Interviewer: How does a binder cover exposed hydrophobic side chains when acidic residues lie all around them? That is the problem at this site on a bacterial putative pre-16S rRNA nuclease.

The target sequence is: MPSPNKNMAQIKQKNQQEENTPGTFLGVDFGKSKIGLAIADEETKIAFSFDTLKNDGEFWKNIKEICKCEGVRMIIVGTPSYDINRDGAEAAGKFAEKMEKETGIGVELEDEMFTTKMAQAGLRERGSKNVSAIDDSAAARIILQSWLDRLG

The starting minibinder, 65 residues long, is: PPPTLEEDIPFDLPPSLVGTPEGEALLARMIEAMTRNLARFLKWQRRKREMREAKRKGIKPPPKQ

Predicted starting complex, target first:
């Protein structure tokens, strides 16, 4: 019989590492051409802009790598309010379903009603034309921070 | 010009917390979060380059660090 202490210790070490290592949360601003990303530590609950990725064939490979490398425990996808933008809400929902399928990580939708107003104000003040990539990750940060604020 | 630190920080300390133990704890938490985020950003930029190079060479990328 193989020694159970080595195999059990390695299994327990791995599980304890995952349980004891703070997880992260990923915020996502889904768009047709670009996808904004934000990230926050579970411990600090402060969101930061992280990156903006092209919405192309490489996206799913990149997002899986980010989730794996950063220990993402939950993904928050922004969605417009269904009553305001049905097509956008349906697209966000389909994207969230695929995100969960591709990553294996739970996905929640976050209504952008309050965050959209704040994002527009900030973008207008900075002259939004030349900060499109920054705008997407900034919108993702606002989405993620809104969700974090509701946790607690 | 590069964004200022204030534009990249999602947090202003409420004036009622300035100089209080609660405000100091919040500032410490924010500084810790900012430090982790910078390290995370640099790690991801390096990882992206590694993945692009591996794809160009037709090999698996190195294990993550």
């Amino acid at each position: 019989m193989p020694s159970p202490n080595k195999n059990m210790a390695q299994i327990k070490q791995k599980n304890q590492q995952e349980e004891n290592t703070p997880g992260t949360f990923l915020g996502v601003d889904f768009g047709k051409s670009k996808i904004g990303l934000a990230i926050a530590d579970e411990e600090t609950k402060i969101a930061f802009s992280f990156d903006t990725l092209k919405n192309d064939g490489e996206f799913w490979k990149n997002i899986k790598e980010i989730c794996k490398c950063e220990g993402v425990r939950m993904i928050i996808v922004g969605t417009p309010s269904y009553d305001i933008n049905r097509d956008g809400a349906e697209a966000a929902g389909k994207f969230a379903e695929k995100m969960e399928k591709e990553t294996g990580i739970g996905v929640e939708l976050e209504d952008e009603m309050f965050t959209t107003k704040m994002a527009q104000a900030g973008l207008r003040e900075r002259g939004s034309k030349n900060v499109s990539a920054i705008d997407d990750s900034a919108a993702a940060r606002i989405i993620l921070q809104s969700w974090l604020d509701r946790l607690g | 010009p590069p964004p200022t630190l204030e534009e990249d920080i999602p947090f202003d300390l409420p004036p009622s917390l300035v100089g209080t133990p609660e405000g100091e704890a919040l500032l410490a938490r924010m500084i810790e979060a900012m430090t982790r985020n910078l390290a995370r950003f640099l790690k991801w930029q390096r990882r992206k380059r590694e993945m692009r190079e591996a794809k160009r060479k037709g090999i698996k990328p190195p294990p993550k660090q």

Designer: All structures and binding outcomes here are computed predictions, with no experimental measurement behind them. The binder's second helix makes most of the starting interface, covering the target's I46, F48 and F50 and offering basic side chains to the surrounding carboxylates. Each design makes substitutions in the binder and is compared with the parent sequence, meaning the best one so far.

Interviewer: What happens with N to W at position 37, R to E at position 40 and K to Y at position 64?

Designer: The calculation disfavors them, and no reliable pose emerges. In the parent sequence, N37 touches target F48, K64 touches target K68 and C69, and R40 pairs with target D41 and E70. Glutamate would probably repel those acids, though its effect is not isolated.

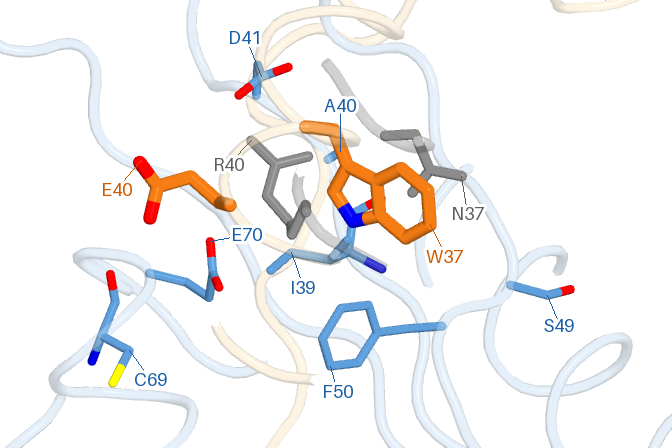
R to E at position 40 and N to W at position 37 are overlaid on the parent's pose, old side chains gray and new orange, with target residues including D41 and E70 in blue. Only one of the repeated predictions is pictured each time, with dashes for its possible hydrogen bonds; a bond that most other predictions lack is treated as absent in the text.

Interviewer: And A to I at position 33, W to Y at position 44 and K to Y at position 55?

Designer: This design is disfavored, and its placement is uncertain. It disturbs A33 against target T44, I46 and F48, the broad packing of W44 around target F50 and I66, and K55's salt bridge to target E58. Any of these could matter.

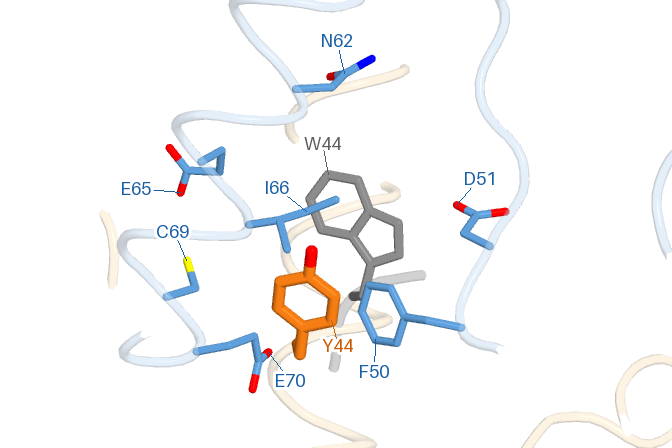
W to Y at position 44 is overlaid on the parent's pose near target F50, D51 and I66.

Interviewer: What about D to F at position 8?

Designer: It is favored by the calculation and carried forward. On the first helix, aspartate only grazes target F48, whereas phenylalanine packs against it, plausibly a better partner for an aromatic ring. Binder E7 also gains a backbone hydrogen bond to target S49, while approaching the like-charged target D135.

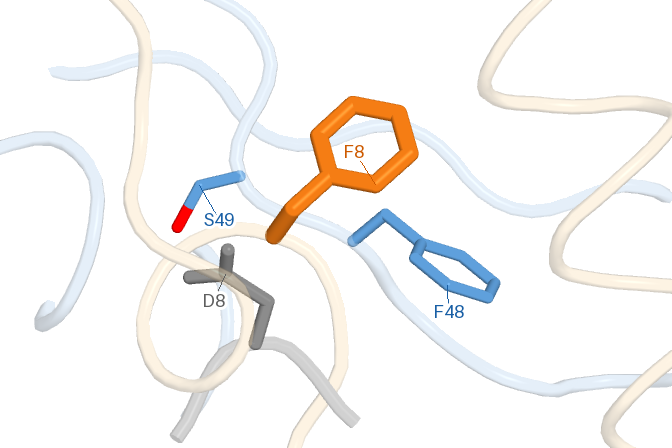
D to F at position 8 is shown with target F48 and S49.

Interviewer: How about P to A at position 10, E to L at position 32 and K to R at position 43?

Designer: The calculation favors the set, which enters the parent sequence. L32 keeps contact with target T44 while removing a negative charge beside target E43, which may relieve repulsion. R43 retains the salt bridge to target E70 but not the hydrogen bond to target C69, and position 10 leaves target R141. The pose also shifts, so credit cannot be assigned.

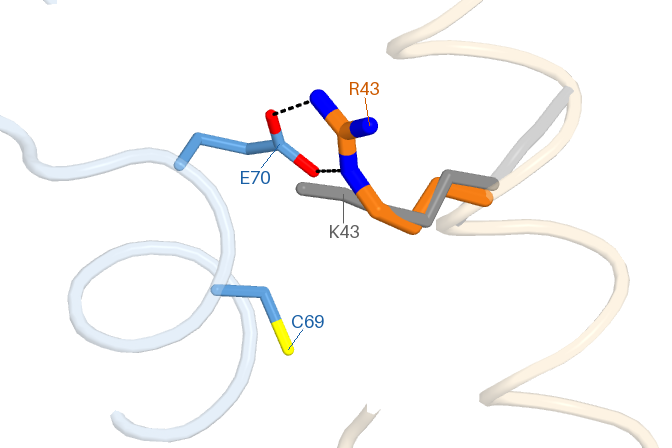
K to R at position 43 is shown with target C69 and E70.

Interviewer: What does D to N at position 12 do?

Designer: The calculation is indifferent, so D12 stays. Neither side chain makes steady contact with the target from this first-helix position.

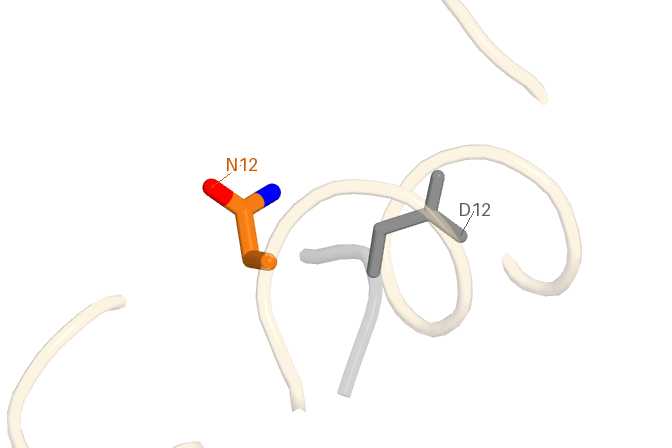
D to N at position 12 appears with no target residue close enough to draw.

Interviewer: Take R to L at position 40, W to F at position 44 and R to E at position 47.

Designer: That design is strongly disfavored and has no dependable pose. Leucine cannot replace R40's salt bridge to target D41, phenylalanine cannot supply W44's hydrogen bond to target D51, and E47 would face target E65 with a like charge. These penalties may add up.

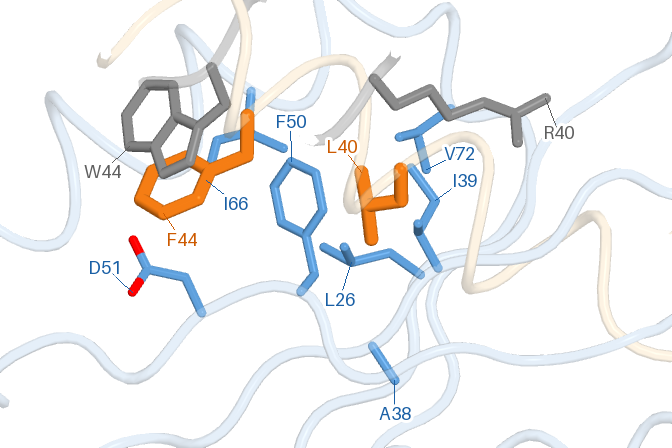
W to F at position 44 and R to L at position 40 are overlaid on the parent's pose near target I39, F50 and D51.

Interviewer: What of R to E at position 29, N to M at position 37 and W to S at position 44?

Designer: The calculation disfavors them heavily and cannot place the binder with confidence. In the parent sequence, R29 hydrogen-bonds to the backbone of target T44 and N37 touches target F48. Serine is too small to span W44's footprint, a likely contributor.

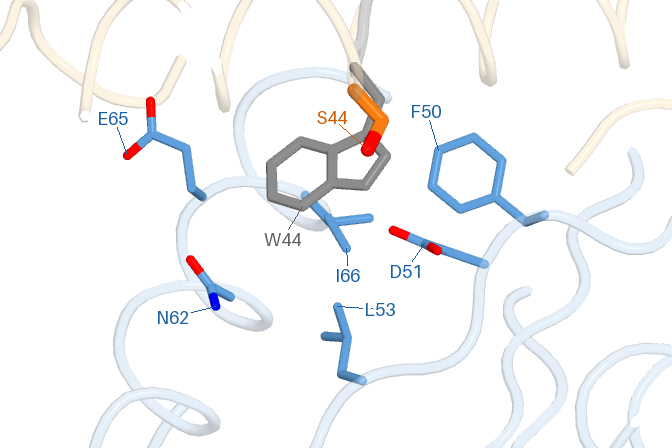
W to S at position 44 is overlaid on the parent's pose near target F50, D51, N62 and I66.

Interviewer: And R to N at position 47 alone?

Designer: It comes out about level and is not kept. The salt bridge to target E65 disappears, and in a shifted pose W44 loses target D51. R40 gains target F50 and a salt bridge to E70, which may compensate.

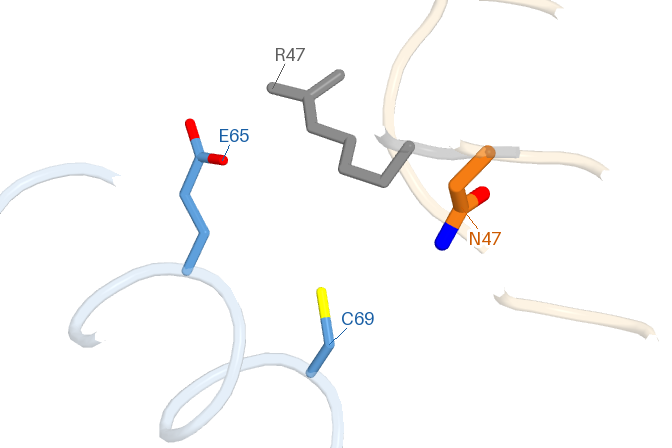
R to N at position 47 is shown with target E65 and C69.

Interviewer: How does R to K at position 36 fare?

Designer: It is disfavored by the calculation. Arginine forms salt bridges with target D41 and E43, while lysine pairs with E43 and merely touches D41. The broad guanidinium group seems better suited to spanning neighbouring acids.

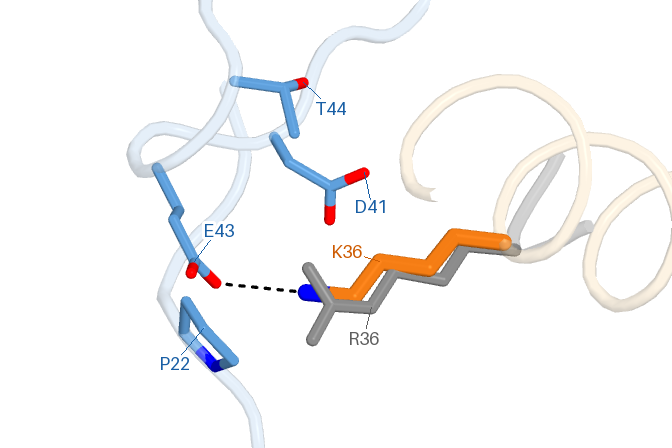
R to K at position 36 is shown with target D41 and E43.

Interviewer: Consider F to L at position 11, M to Y at position 34 and K to P at position 64.

Designer: Together they are favored, giving a new parent sequence. L11 reaches target R126 and R141, where F11 has no steady partner. Y34 keeps target F48, and P64 keeps target C69 while releasing K68. Binder F8 now packs against target I46 and F48, and D12 pairs with target R141, so closer engagement of the first helix may explain the gain.

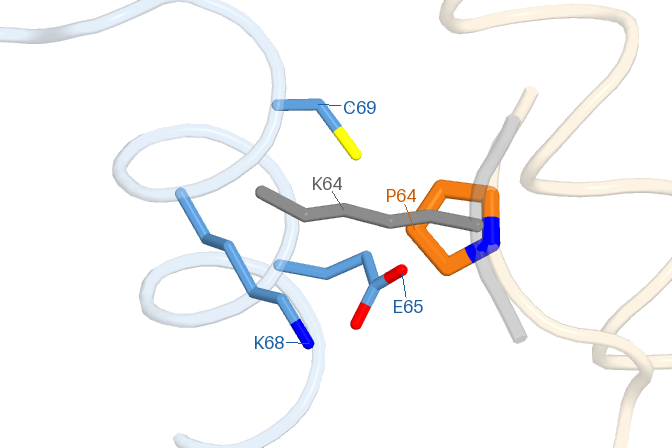
K to P at position 64 is shown with target E65, K68 and C69.

Interviewer: What about P to L at position 2, R to K at position 36 and R to Y at position 47?

Designer: The calculation disfavors this combination. L2 gains packing against target F48, but Y47 touches target E65 without a salt bridge. K36 pairs with both target D41 and E43 here, so the earlier lost bridge cannot be a general account of lysine's effect.

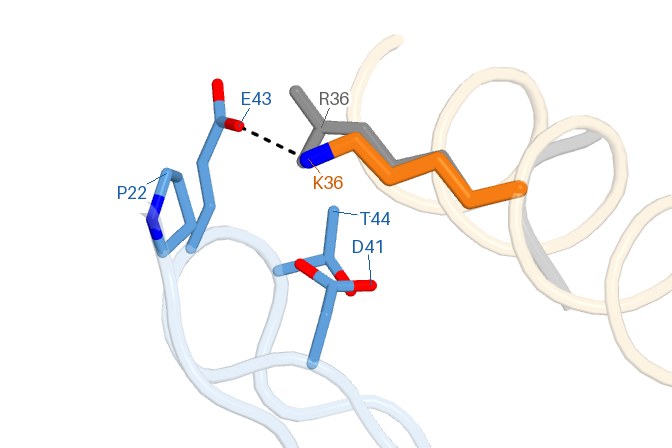
R to K at position 36 is shown with target P22, D41 and E43.

Interviewer: And E to D at position 7, F to E at position 8 and R to L at position 29?

Designer: These are disfavored. E8 gives up target I46 and F48, and L11 loses target R126 and R141, suggesting a loosened first helix. D7 has no steady partner. L29 still lies against target T44 and I46 but cannot make arginine's hydrogen bond.

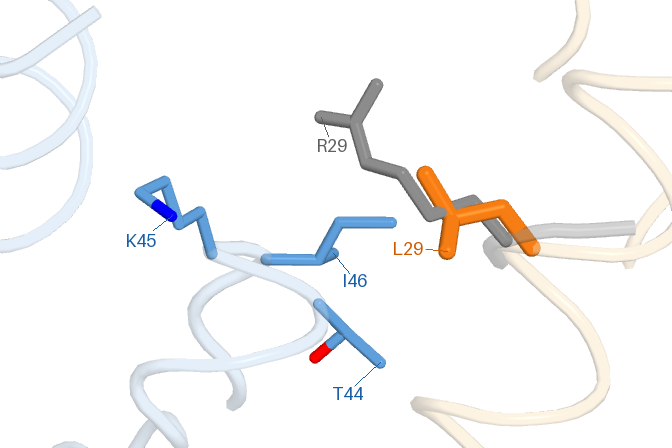
R to L at position 29 is shown with target T44, K45 and I46.

Interviewer: What follows from E to V at position 7?

Designer: Valine is disfavored by the calculation. Direct contacts say little, since glutamate only brushes target R126 and valine holds nothing. Neighbouring F8 loses target I46 and F48, however, so the cost may be indirect.

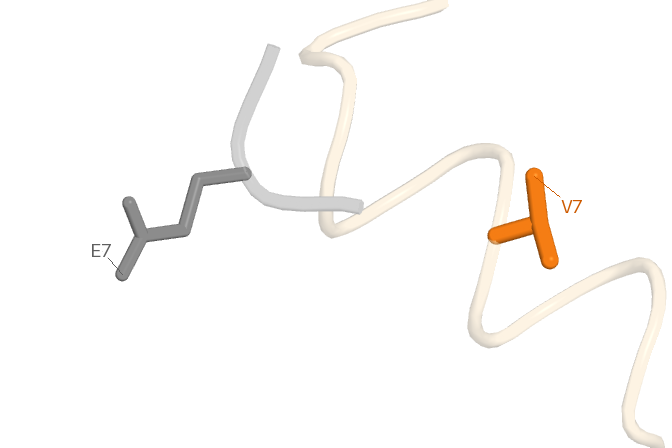
E to V at position 7 appears with no target residue close enough to draw.

Interviewer: How about E to S at position 7, A to S at position 10 and R to K at position 40?

Designer: The calculation favors the parent sequence over this design. K40 preserves packing with target T24, I39 and E70 but loses the salt bridge to D41. S10 gains target R126, S7 has no steady contact, and F8 leaves target I46. Either helix could be responsible.

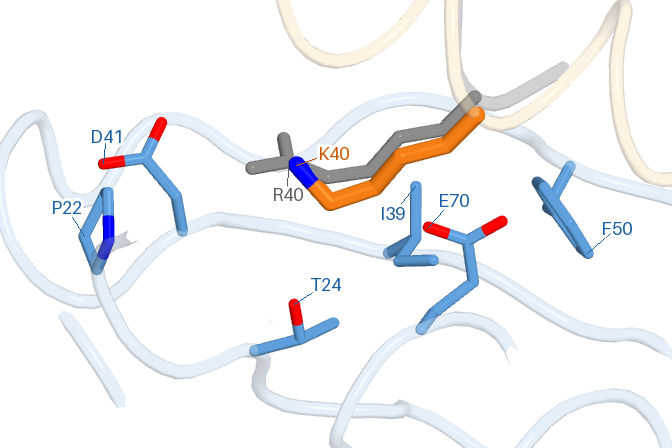
R to K at position 40 is shown with target T24, I39, D41 and E70.

Interviewer: And R to K at position 43?

Designer: It is neither favored nor disfavored, and R43 remains. Lysine keeps the salt bridge to target E70 and regains the hydrogen bond to the backbone of target C69. Either base appears adequate, suggesting that the earlier gain owes more to position 10 or 32.

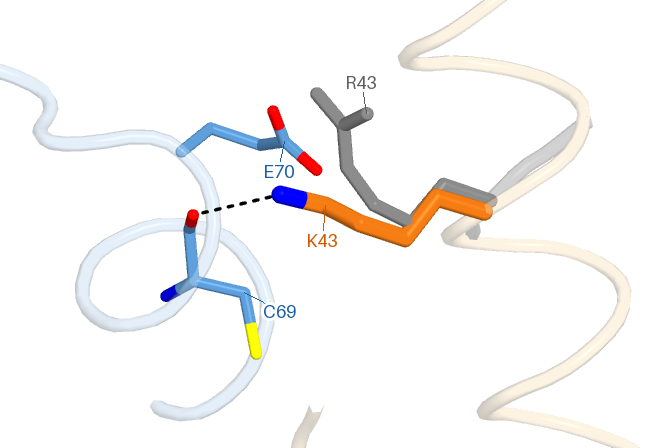
R to K at position 43 is shown with target C69 and E70.

Interviewer: Take A to Q at position 10, W to K at position 44 and K to H at position 55.

Designer: That set is disfavored. In a shifted pose, K44 touches target F50 and hydrogen-bonds to its backbone, but abandons target D51, N62, E65 and I66. H55 loses the salt bridge to target E58, and Q10 finds no steady partner. A flexible chain probably replaces the flat indole poorly.

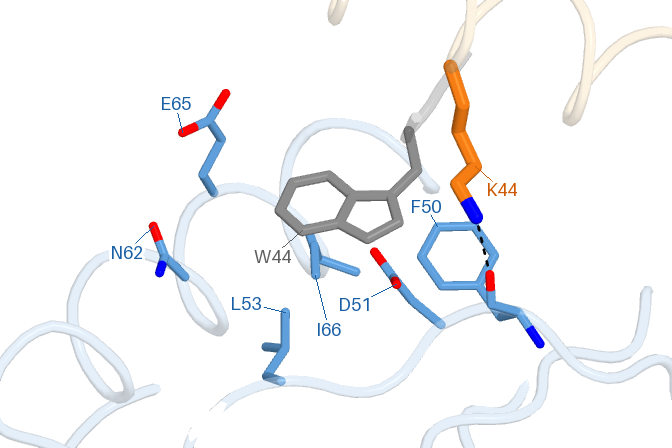
W to K at position 44 is shown with target F50, D51, N62, E65 and I66.

Interviewer: What does L to V at position 38 do?

Designer: The calculation sees little difference, so L38 stays. Valine rests against target F48, which leucine only skims, but the contact brings no evident benefit.

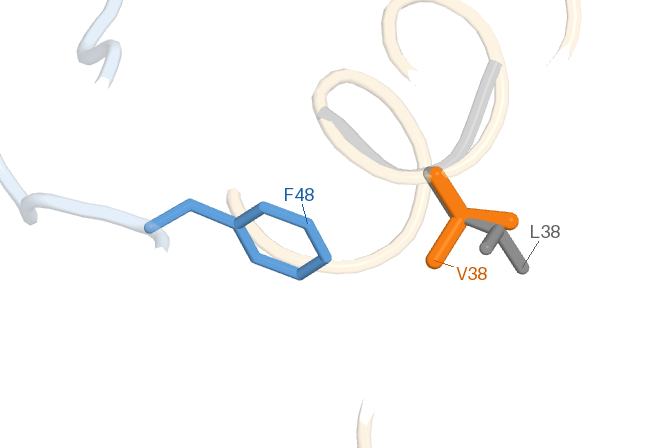
L to V at position 38 is shown with target F48.

Interviewer: What of F to V at position 8, L to R at position 11 and R to D at position 40?

Designer: They are disfavored by a wide margin, with no trustworthy pose. Judging from the parent sequence, R11 would meet the target's positive R126 and R141, and D40 its negative D41 and E70. Valine would also offer less surface to target I46 and F48.

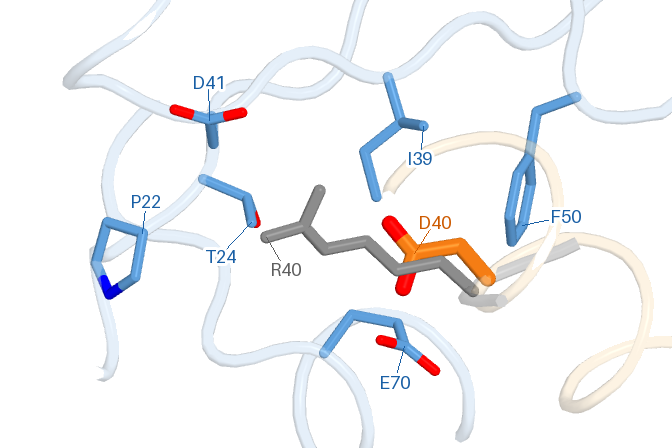
R to D at position 40 is overlaid on the parent's pose near target I39, D41 and E70.

Interviewer: And M to I at position 30?

Designer: The calculation favors isoleucine, and it is kept. Both residues pack against target I46, while elsewhere L11 loses target R126 and N37 loses target I39, so the contacts do not explain the gain. A less flexible side chain may simply fit better.

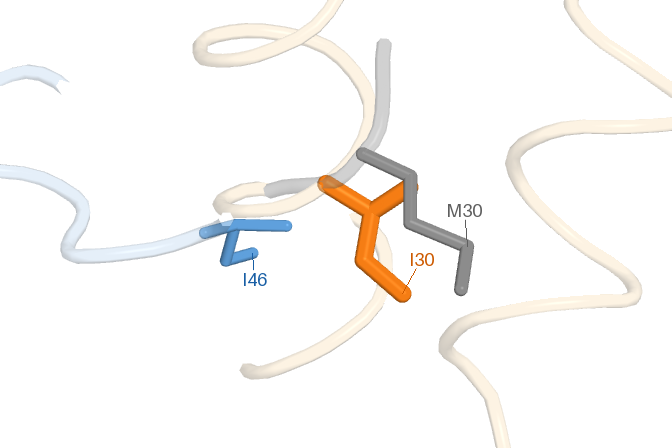
M to I at position 30 is shown with target I46.

Interviewer: Which design stands highest overall?

Designer: That one, which the calculation favors far above the start, with a confidently predicted interface. It carries F8, A10, L11, I30, L32, Y34, R43 and P64.

Its sequence is: PPPTLEEFIALDLPPSLVGTPEGEALLARIILAYTRNLARFLRWQRRKREMREAKRKGIKPPPPQ

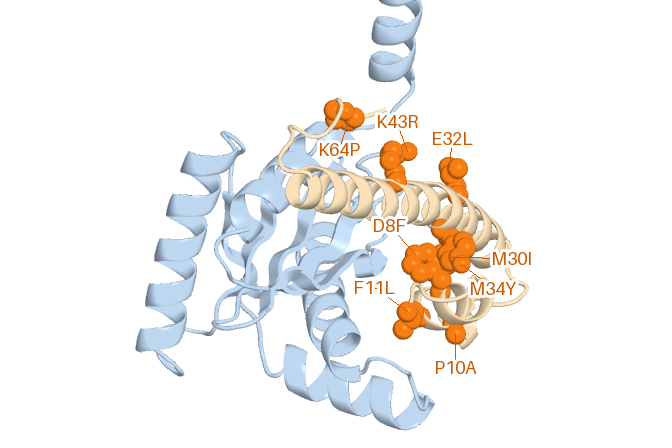
The whole final complex shows the target in pale blue and the binder in pale orange, with side chains that differ from the start as orange spheres.

Interviewer: So what does this target want from a binder?

Designer: The predictions favor hydrophobic cover for target I46 and F48, supplied by F8, I30, A33 and Y34. Single substitutions support phenylalanine at position 8 and isoleucine at position 30. Nearby, L11 and D12 engage target R141, and uncharged L32 lies against target T44.

Along the second helix, they favor arginine at position 36 for target D41 and E43, arginine at position 40 for target D41 and E70, and tryptophan at position 44 to cover target F50 and I66 while hydrogen-bonding to D51. Every design replacing R40 or W44 is disfavored, although each includes other substitutions. Position 43 accepts lysine or arginine, and position 47 tolerates asparagine.

For predicted binding, avoid acids facing the target's carboxylates, smaller residues at position 44, and substitutions that draw F8 off its patch, including at neighbouring E7. Do not assume that lysine can stand in for arginine just because the charge is the same.